Mutating a minibinder against a Lysobacter integron gene cassette protein

The target is an integron gene cassette protein from Lysobacter, used here with this sequence: MDPISLEDLALLDVLQRIDHGHAPDDHSRTLRERLIESALAHADEDGTLALTDAGVERCKSLRHRMAADAEAAQVLKDREEAAQETEAP

The starting design is an 88-residue minibinder: SPSPEERLLFFRLKRLSAAFRQALELARARFTEAIDRRARRIRRAFREVLRELRRRVTEPDQRGLVDFFERGFEADYRRLRRVRRAAQ

A model of the two together, with the target as the first chain:
Amino acid sequence: MDPISLEDLALLDVLQRIDHGHAPDDHSRTLRERLIESALAHADEDGTLALTDAGVERCKSLRHRMAADAEAAQVLKDREEAAQETEAP
Amino acid sequence: SPSPEERLLFFRLKRLSAAFRQALELARARFTEAIDRRARRIRRAFREVLRELRRRVTEPDQRGLVDFFERGFEADYRRLRRVRRAAQ
């Protein structure tokens, strides 16, 4: 399983903001256009973004990847700290 | 690509942003001093993580992503300030 990229982490944040109804004025025009072009979001009558079904599924997938990667990174950090404690000068 | 330590900092930044949004939604429903204190604590922690990331991250594209997260958070902070003013 490939680790979540930082760009995908940023994408996850944007999708979650849209899914929770936060104002789209925080999104650049370019980002807005890319989300619509990728069919992850659509604009309603007043220009408010909402996630498509594909956007919801992408958000769910990214959330699971982030959770898995965060756990793996924490395990590696814990192992490194334990190793340092056993290698006292 | 970022180190495990840098990745953990990015994950923490993301989680703090989500926690702030939750506090903002609670404040929109009913502004209280307890919620405002929680939001201020989250903002302080977010800024500390942001500072640490800026110290460690050198690649321009990764630094751009740090700025991206900061801009999103500051927009949420401006929203909280408006809620606070309306409650005064």

Every structure and outcome that follows is computed, and none is measured.

Problem. Tell me whether p.Phe11Tyr, in the binder's first helix, is predicted to gain or lose affinity for the target.

Solution. It gains predicted affinity and becomes the working design, the one we build on and compare against. Both rings lie against target Ile4, Leu9, Met66, Asp69 and Ala70, so tyrosine preserves a mostly hydrophobic fit while adding a hydroxyl. Nearby, binder Arg7 picks up target Pro3 but loses its salt bridge to Asp69. These contacts do not clearly explain the gain.

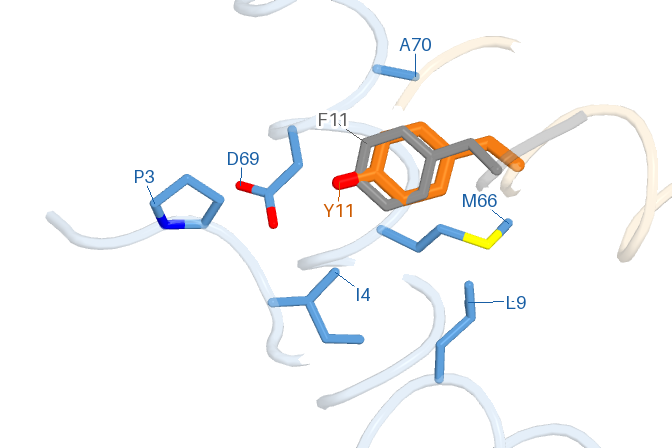
p.Phe11Tyr beside target Ile4, Leu9, Met66, Asp69 and Ala70, with the old side chain gray, the new one orange and target residues blue. Here and below, any dashes link polar atoms that lie close in one sampled model; the description keeps to bonds found in a majority of the models.

Problem. Should we expect the first-helix mutant p.Arg21Ala to keep, gain or lose binding?

Solution. It is expected to keep it, and the working design stays as it is. Arginine forms a salt bridge with target Asp13 but sits near the positive Arg17; alanine only grazes target His20 and His22. Attraction and repulsion disappear together and may cancel, especially as binder Lys14 takes over the pairing with target Asp13.

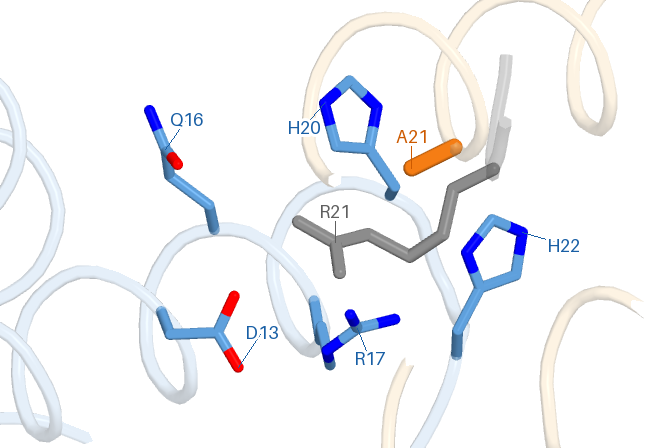
p.Arg21Ala beside target Asp13, Arg17, His20 and His22.

Problem. Is p.Lys14Phe, also in the first helix, predicted to be deleterious to binding?

Solution. No, it is predicted to be highly advantageous, and it joins the working design. Lysine lies along target Leu9, Leu12, Asp13 and Met66 and hydrogen-bonds to Gln16. Phenylalanine gives up that bond but touches all the same residues, and its ring probably suits the leucines and methionine better than a flexible, charged chain does. Target Asp69 also gains a salt bridge from binder Arg7 and a hydrogen bond from binder Tyr11.

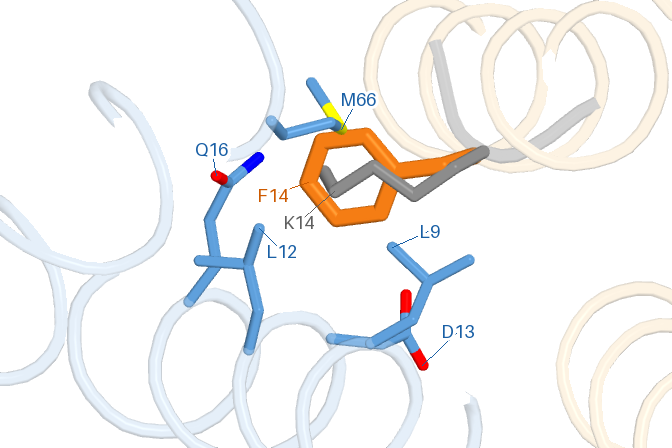
p.Lys14Phe beside target Leu9, Leu12, Asp13, Gln16 and Met66.

Problem. Does p.Leu8His show enhanced predicted affinity over the working design?

Solution. No, predicted affinity is diminished, so leucine stays. From early in the first helix, it rests against target Ala70, Ala73, Gln74 and Lys77, whereas histidine finds no lasting contact. Alanine methyl groups and the carbon stems of longer side chains presumably offer little to a polar ring.

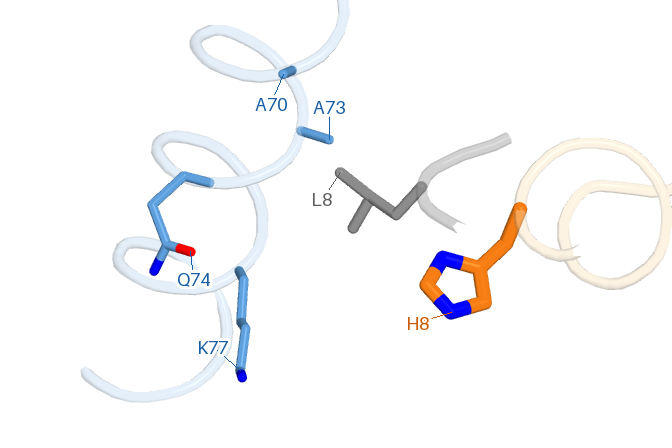
p.Leu8His beside target Ala70, Ala73, Gln74 and Lys77.

Problem. Does p.Arg79Ala, in the binder's third helix, hurt predicted binding?

Solution. No, predicted binding is essentially unchanged, and we keep arginine. It pairs with target Asp25 while lying close to target Arg17, and alanine holds on to neither. Once again, losing a salt bridge may be offset by relieving a repulsion.

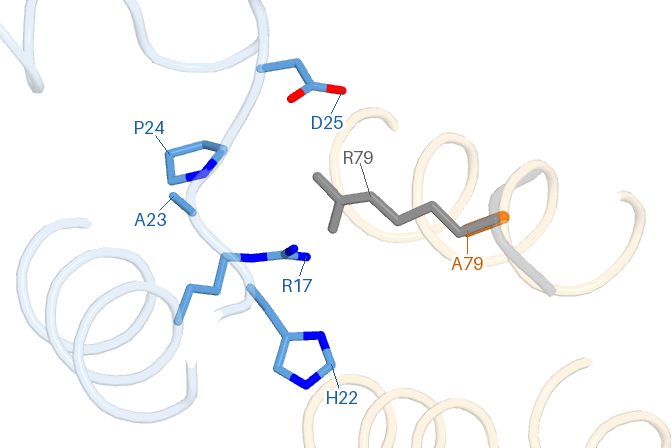
p.Arg79Ala beside target Arg17, Pro24 and Asp25.

Problem. Sort p.Ala75Ser by its prediction: stronger binder, weaker binder, or no change.

Solution. No change is predicted, and the mutation is not carried forward. This third-helix alanine just brushes target Asp25, and serine makes a hydrogen bond to it. Both partners could bond to water instead, which may be why the new bond brings no clear benefit.

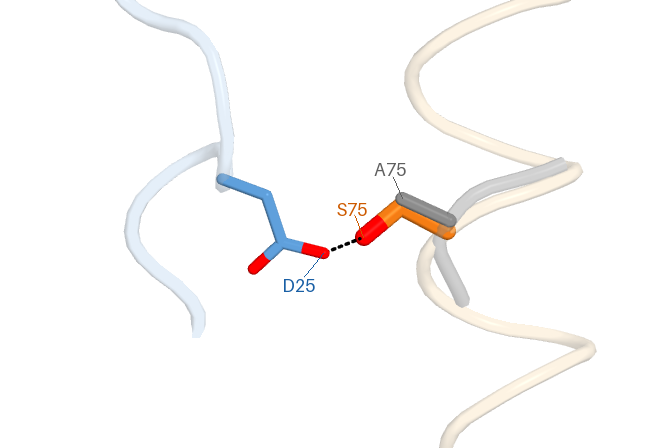
p.Ala75Ser beside target Asp25.

Problem. Tell me whether the first-helix mutant p.Glu25Thr gains or loses computed affinity.

Solution. Neither; computed affinity is about the same, and glutamate stays. Both side chains hydrogen-bond to target His22. Threonine loses glutamate's packing against that ring, while binder Arg21 adds a backbone hydrogen bond with it. A negative charge seems unnecessary here.

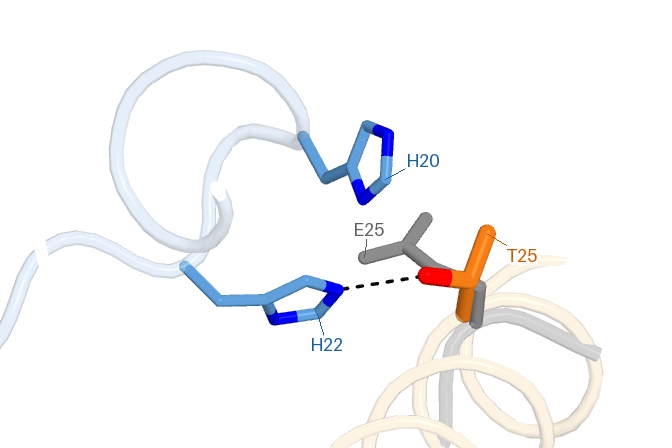
p.Glu25Thr beside target His20 and His22.

Problem. Would you expect p.Tyr11Phe, made with Phe14 now in the binder, to keep, gain or lose binding?

Solution. It is expected to lose binding, so tyrosine stays. Phenylalanine still covers target Ile4, Leu9, Met66, Asp69 and Ala70, but cannot make the hydrogen bond to Asp69. That bond plausibly contributes, although tyrosine also comes out ahead in the first mutant, where the bond is not seen.

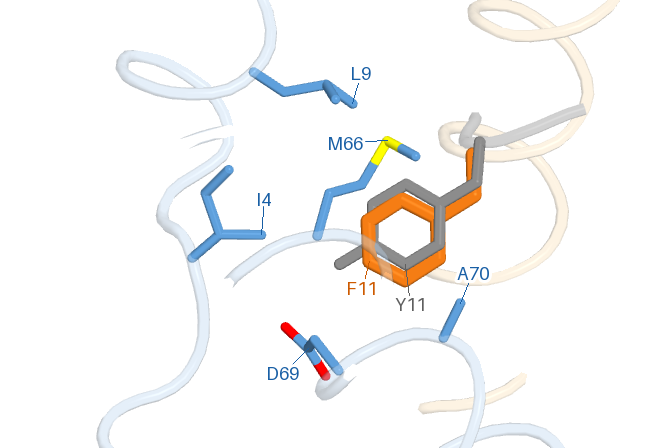
p.Tyr11Phe beside target Ile4, Leu9, Met66, Asp69 and Ala70.

Problem. Is the combination of p.Tyr11Thr and p.Gly72Gln deleterious to modelled binding?

Solution. Yes, it is modelled as deleterious, and we keep neither mutation. Threonine scarcely reaches target Leu9 and Met66, giving up the ring's broad contact and its bond to target Asp69. In the third helix, glutamine replaces glycine's backbone hydrogen bond to target Arg17 with packing on Arg17 and Asp25 and a bond to the Asp25 backbone. The missing ring is the likelier cause, but neither mutation is tested alone.

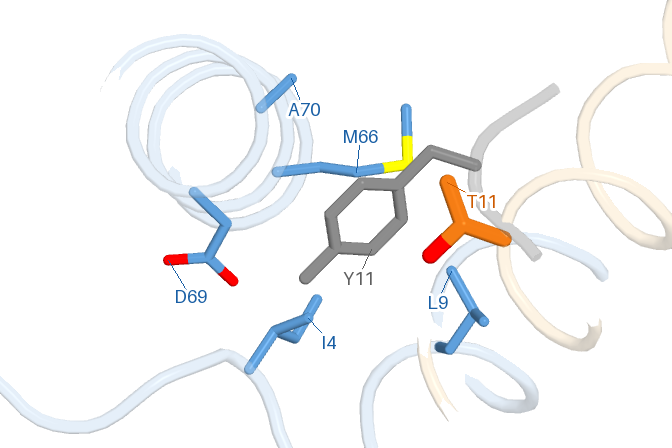
p.Tyr11Thr beside target Ile4, Leu9, Met66, Asp69 and Ala70.

Problem. Do p.Phe68Trp and p.Phe69Ala, neighbours in the third helix, together enhance predicted affinity?

Solution. No, they diminish predicted affinity, and both phenylalanines stay. Tryptophan meets the same target residues as the ring it replaces: Ala10, Asp13 and Val14. Alanine, however, lets go of target Leu9 and Asp13, and binder Phe14 loses touch with target Leu12. Enlarging one ring apparently fails to make up for removing the other, though we cannot apportion the loss.

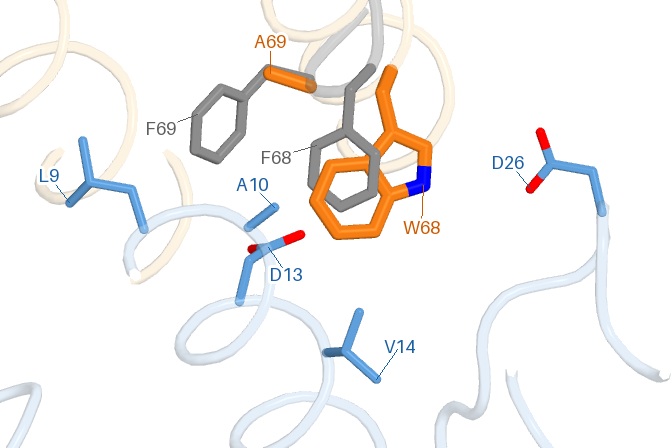
p.Phe68Trp and p.Phe69Ala beside target Leu9, Ala10, Asp13 and Val14.

Problem. Does the first-helix mutation p.Arg15Val hurt computed binding?

Solution. Yes, it hurts computed binding, and arginine stays. Neither side chain touches the target consistently, so the contacts offer no explanation. Valine is a poorer helix former than arginine and might unsettle the helix next to binder Phe14, but that is conjecture.

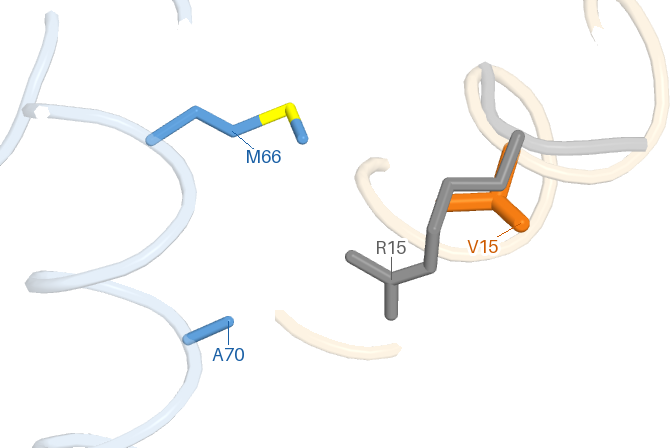
p.Arg15Val with target Met66 and Ala70.

Problem. Where does the prediction put p.Phe68Tyr: stronger binder, weaker binder, or no change?

Solution. No change is predicted, and phenylalanine stays. Tyrosine hydrogen-bonds to target Asp13 and still leans on it, but no longer covers target Ala10 and Val14. This looks like an even trade of hydrophobic contact for a polar bond.

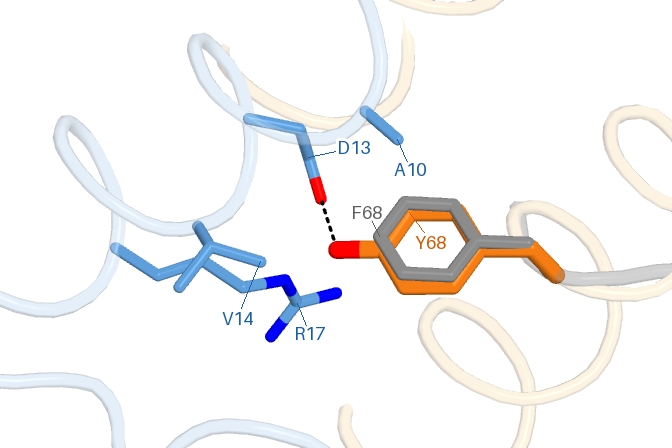
p.Phe68Tyr beside target Ala10, Asp13, Val14 and Arg17.

Problem. Tell me whether a mutant carrying p.Tyr11Phe and p.Leu65Ala gains or loses predicted affinity.

Solution. It loses a great deal of predicted affinity and is set aside. Binder position 11 again loses its hydrogen bond to target Asp69. In the third helix, leucine spans target Leu6 and Ala10, whereas alanine hardly reaches Leu6. Since p.Tyr11Phe alone costs less in the same working design, the further loss probably reflects the leucine's hydrophobic packing.

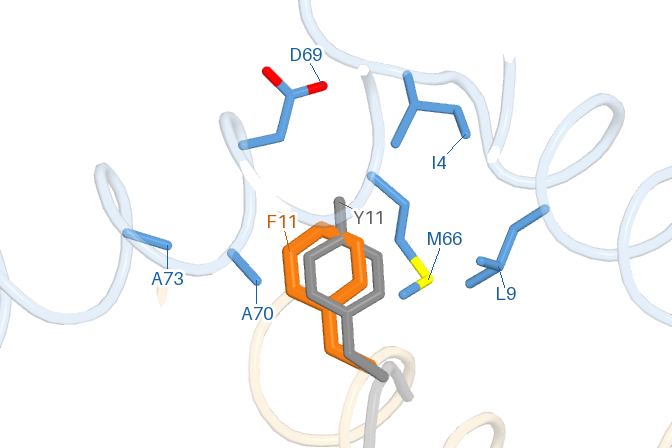
p.Tyr11Phe beside target Ile4, Leu9, Met66, Asp69, Ala70 and Ala73.

Problem. I would like to hear whether p.Phe14Gln is expected to keep, gain or lose binding.

Solution. It is expected to lose binding, so phenylalanine stays. Glutamine still touches target Leu9, Leu12 and Met66, and even hydrogen-bonds to Asp13 and Gln16, but binder Arg7 and Tyr11 lose their polar links to target Asp69. Both lysine and glutamine trail phenylalanine here, suggesting that this patch rewards a broad nonpolar surface more than hydrogen bonds.

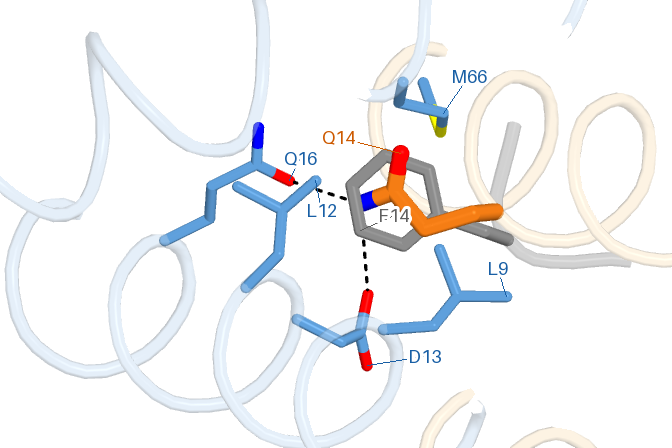
p.Phe14Gln beside target Leu9, Leu12, Asp13, Gln16 and Met66.

Problem. Is p.Glu25Asp together with p.Arg71Lys predicted to be deleterious to binding?

Solution. No, the pair is predicted to be advantageous, and both mutations enter the working design. Each preserves its charge on a smaller side chain. Aspartate retains the hydrogen bond to target His22, while lysine, in the third helix, settles against target His27, where arginine only skims Asp26. Binder Phe68 also reaches target Leu31, and binder Arg79 bonds to the backbone of target Pro24. The fit along this target loop may be better, but neither mutation can take sole credit.

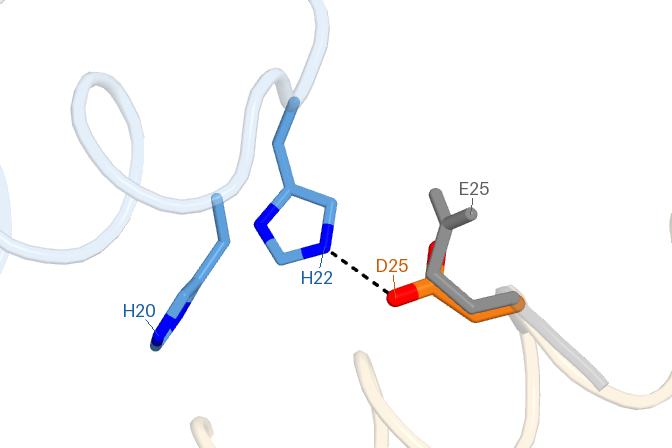
p.Glu25Asp beside target His20 and His22.

Problem. Does the mutant with p.Pro2Met and p.Arg7Trp show enhanced computed affinity over the new working design?

Solution. No, computed affinity is diminished, and both are dropped. Methionine, in the binder's opening loop, makes fuller contact with target Leu6 than proline does. Tryptophan, in the first helix, spreads over target Ile4, Met66, Asp69 and Ala70, but gives up arginine's salt bridge to Asp69. Binder Tyr11 meanwhile loses target Leu9 and Asp69. The bulky ring may be crowding the tyrosine, although its effect is not isolated.

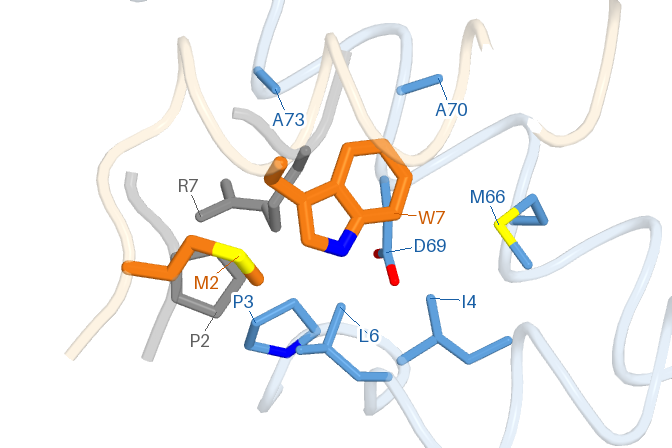
p.Arg7Trp and p.Pro2Met beside target Ile4, Leu6, Met66, Asp69 and Ala70.

Problem. Does p.Arg79Met hurt predicted binding?

Solution. Yes, it hurts predicted binding, and arginine stays. Methionine makes no stable contact, forfeiting the salt bridge to target Asp25 and the hydrogen bond to the target's Pro24 backbone. Why, then, is alanine tolerated earlier? That working design lacks the Pro24 bond, so arginine may matter more now, though the two replacements are never compared in the same design.

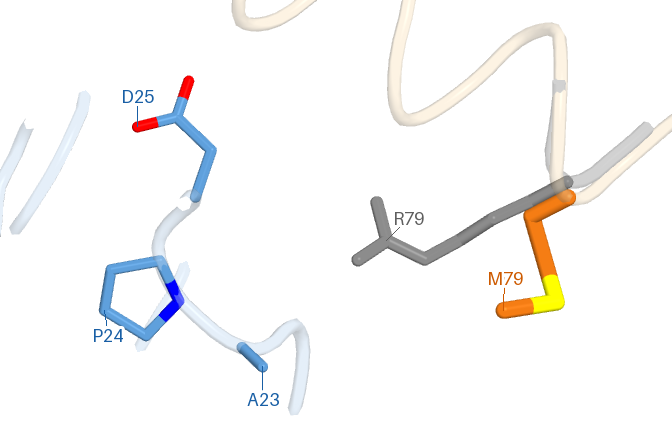
p.Arg79Met beside target Ala23, Pro24 and Asp25.

Problem. Sort p.Arg21Tyr into a predicted bin: stronger binder, weaker binder, or no change.

Solution. No change is predicted, and arginine stays. Tyrosine sheds both the salt bridge to target Asp13 and the repulsion from Arg17. It hydrogen-bonds to target Gln16 and lies against Arg17, His20 and His22, while some packing elsewhere slips, including binder Phe68 on target Leu31. With alanine also tolerated, this position seems undemanding.

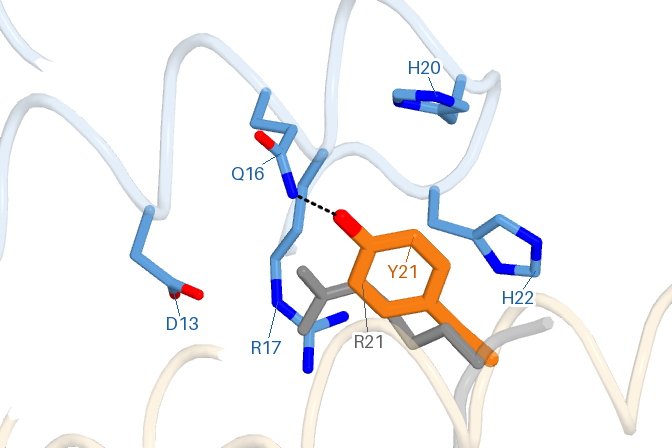
p.Arg21Tyr beside target Asp13, Gln16, Arg17, His20 and His22.

Problem. Tell me whether p.Gln62Met with p.Arg79Asn, both in the third helix, gains or loses modelled affinity.

Solution. The mutant loses modelled affinity and is not kept. Methionine touches target Leu6, as glutamine does, while the short asparagine loses arginine's links to target Pro24 and Asp25. The resemblance to p.Arg79Met points to the missing arginine, though we cannot exclude a part for p.Gln62Met.

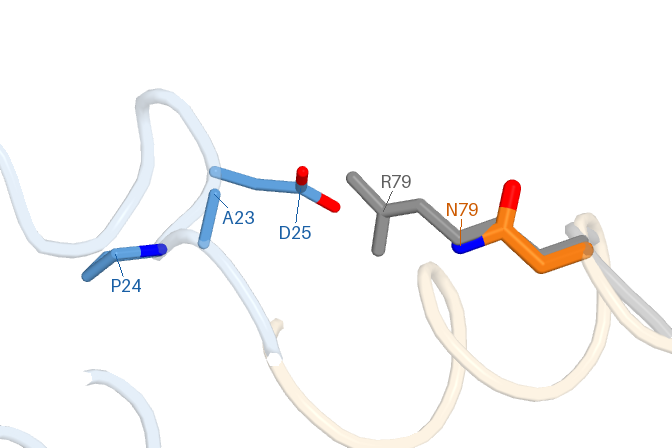
p.Arg79Asn beside target Ala23, Pro24 and Asp25.

The best design overall carries p.Phe11Tyr, p.Lys14Phe, p.Glu25Asp and p.Arg71Lys. It is predicted to bind far better than the starting design, and its interface is modelled with confidence.

Its sequence is: SPSPEERLLFYRLFRLSAAFRQALDLARARFTEAIDRRARRIRRAFREVLRELRRRVTEPDQRGLVDFFEKGFEADYRRLRRVRRAAQ

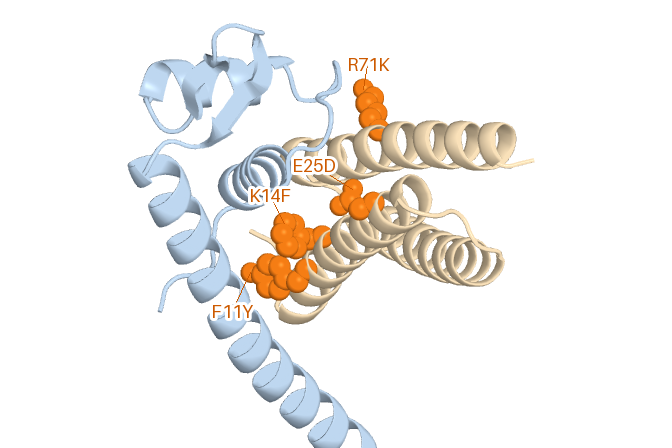
The whole final complex, with the target pale blue, the binder pale orange and the side chains that differ from the start as orange spheres.

So what does this target want from a binder? On the binder's first helix, the predictions favor phenylalanine at position 14, against target Leu9, Leu12 and Met66, and tyrosine at 11, where a ring can pack while its hydroxyl reaches target Asp69. They also favor leucine at 8, against target Ala70 and Ala73. On the third helix, they favor large hydrophobic side chains, with binder Leu65, Phe68 and Phe69 covering the target helix from Leu6 to Val14, although the evidence for 65 and 69 comes from double mutants and 68 accepts tyrosine.

Around that core, the predictions favor binder Asp25 and Lys71 as a pair, facing target His22 and His27, and in their presence binder Arg79, facing target Pro24 and Asp25. Arginine at binder position 7 probably helps through target Asp69, and arginine at 15 is preferred to valine for reasons the contacts do not show. Binder positions 21 and 75 tolerate the replacements tried. The predictions argue against polar side chains at 8 and 14, against shrinking the hydrophobic core, and against assuming that an added hydrogen bond will repay the packing it costs.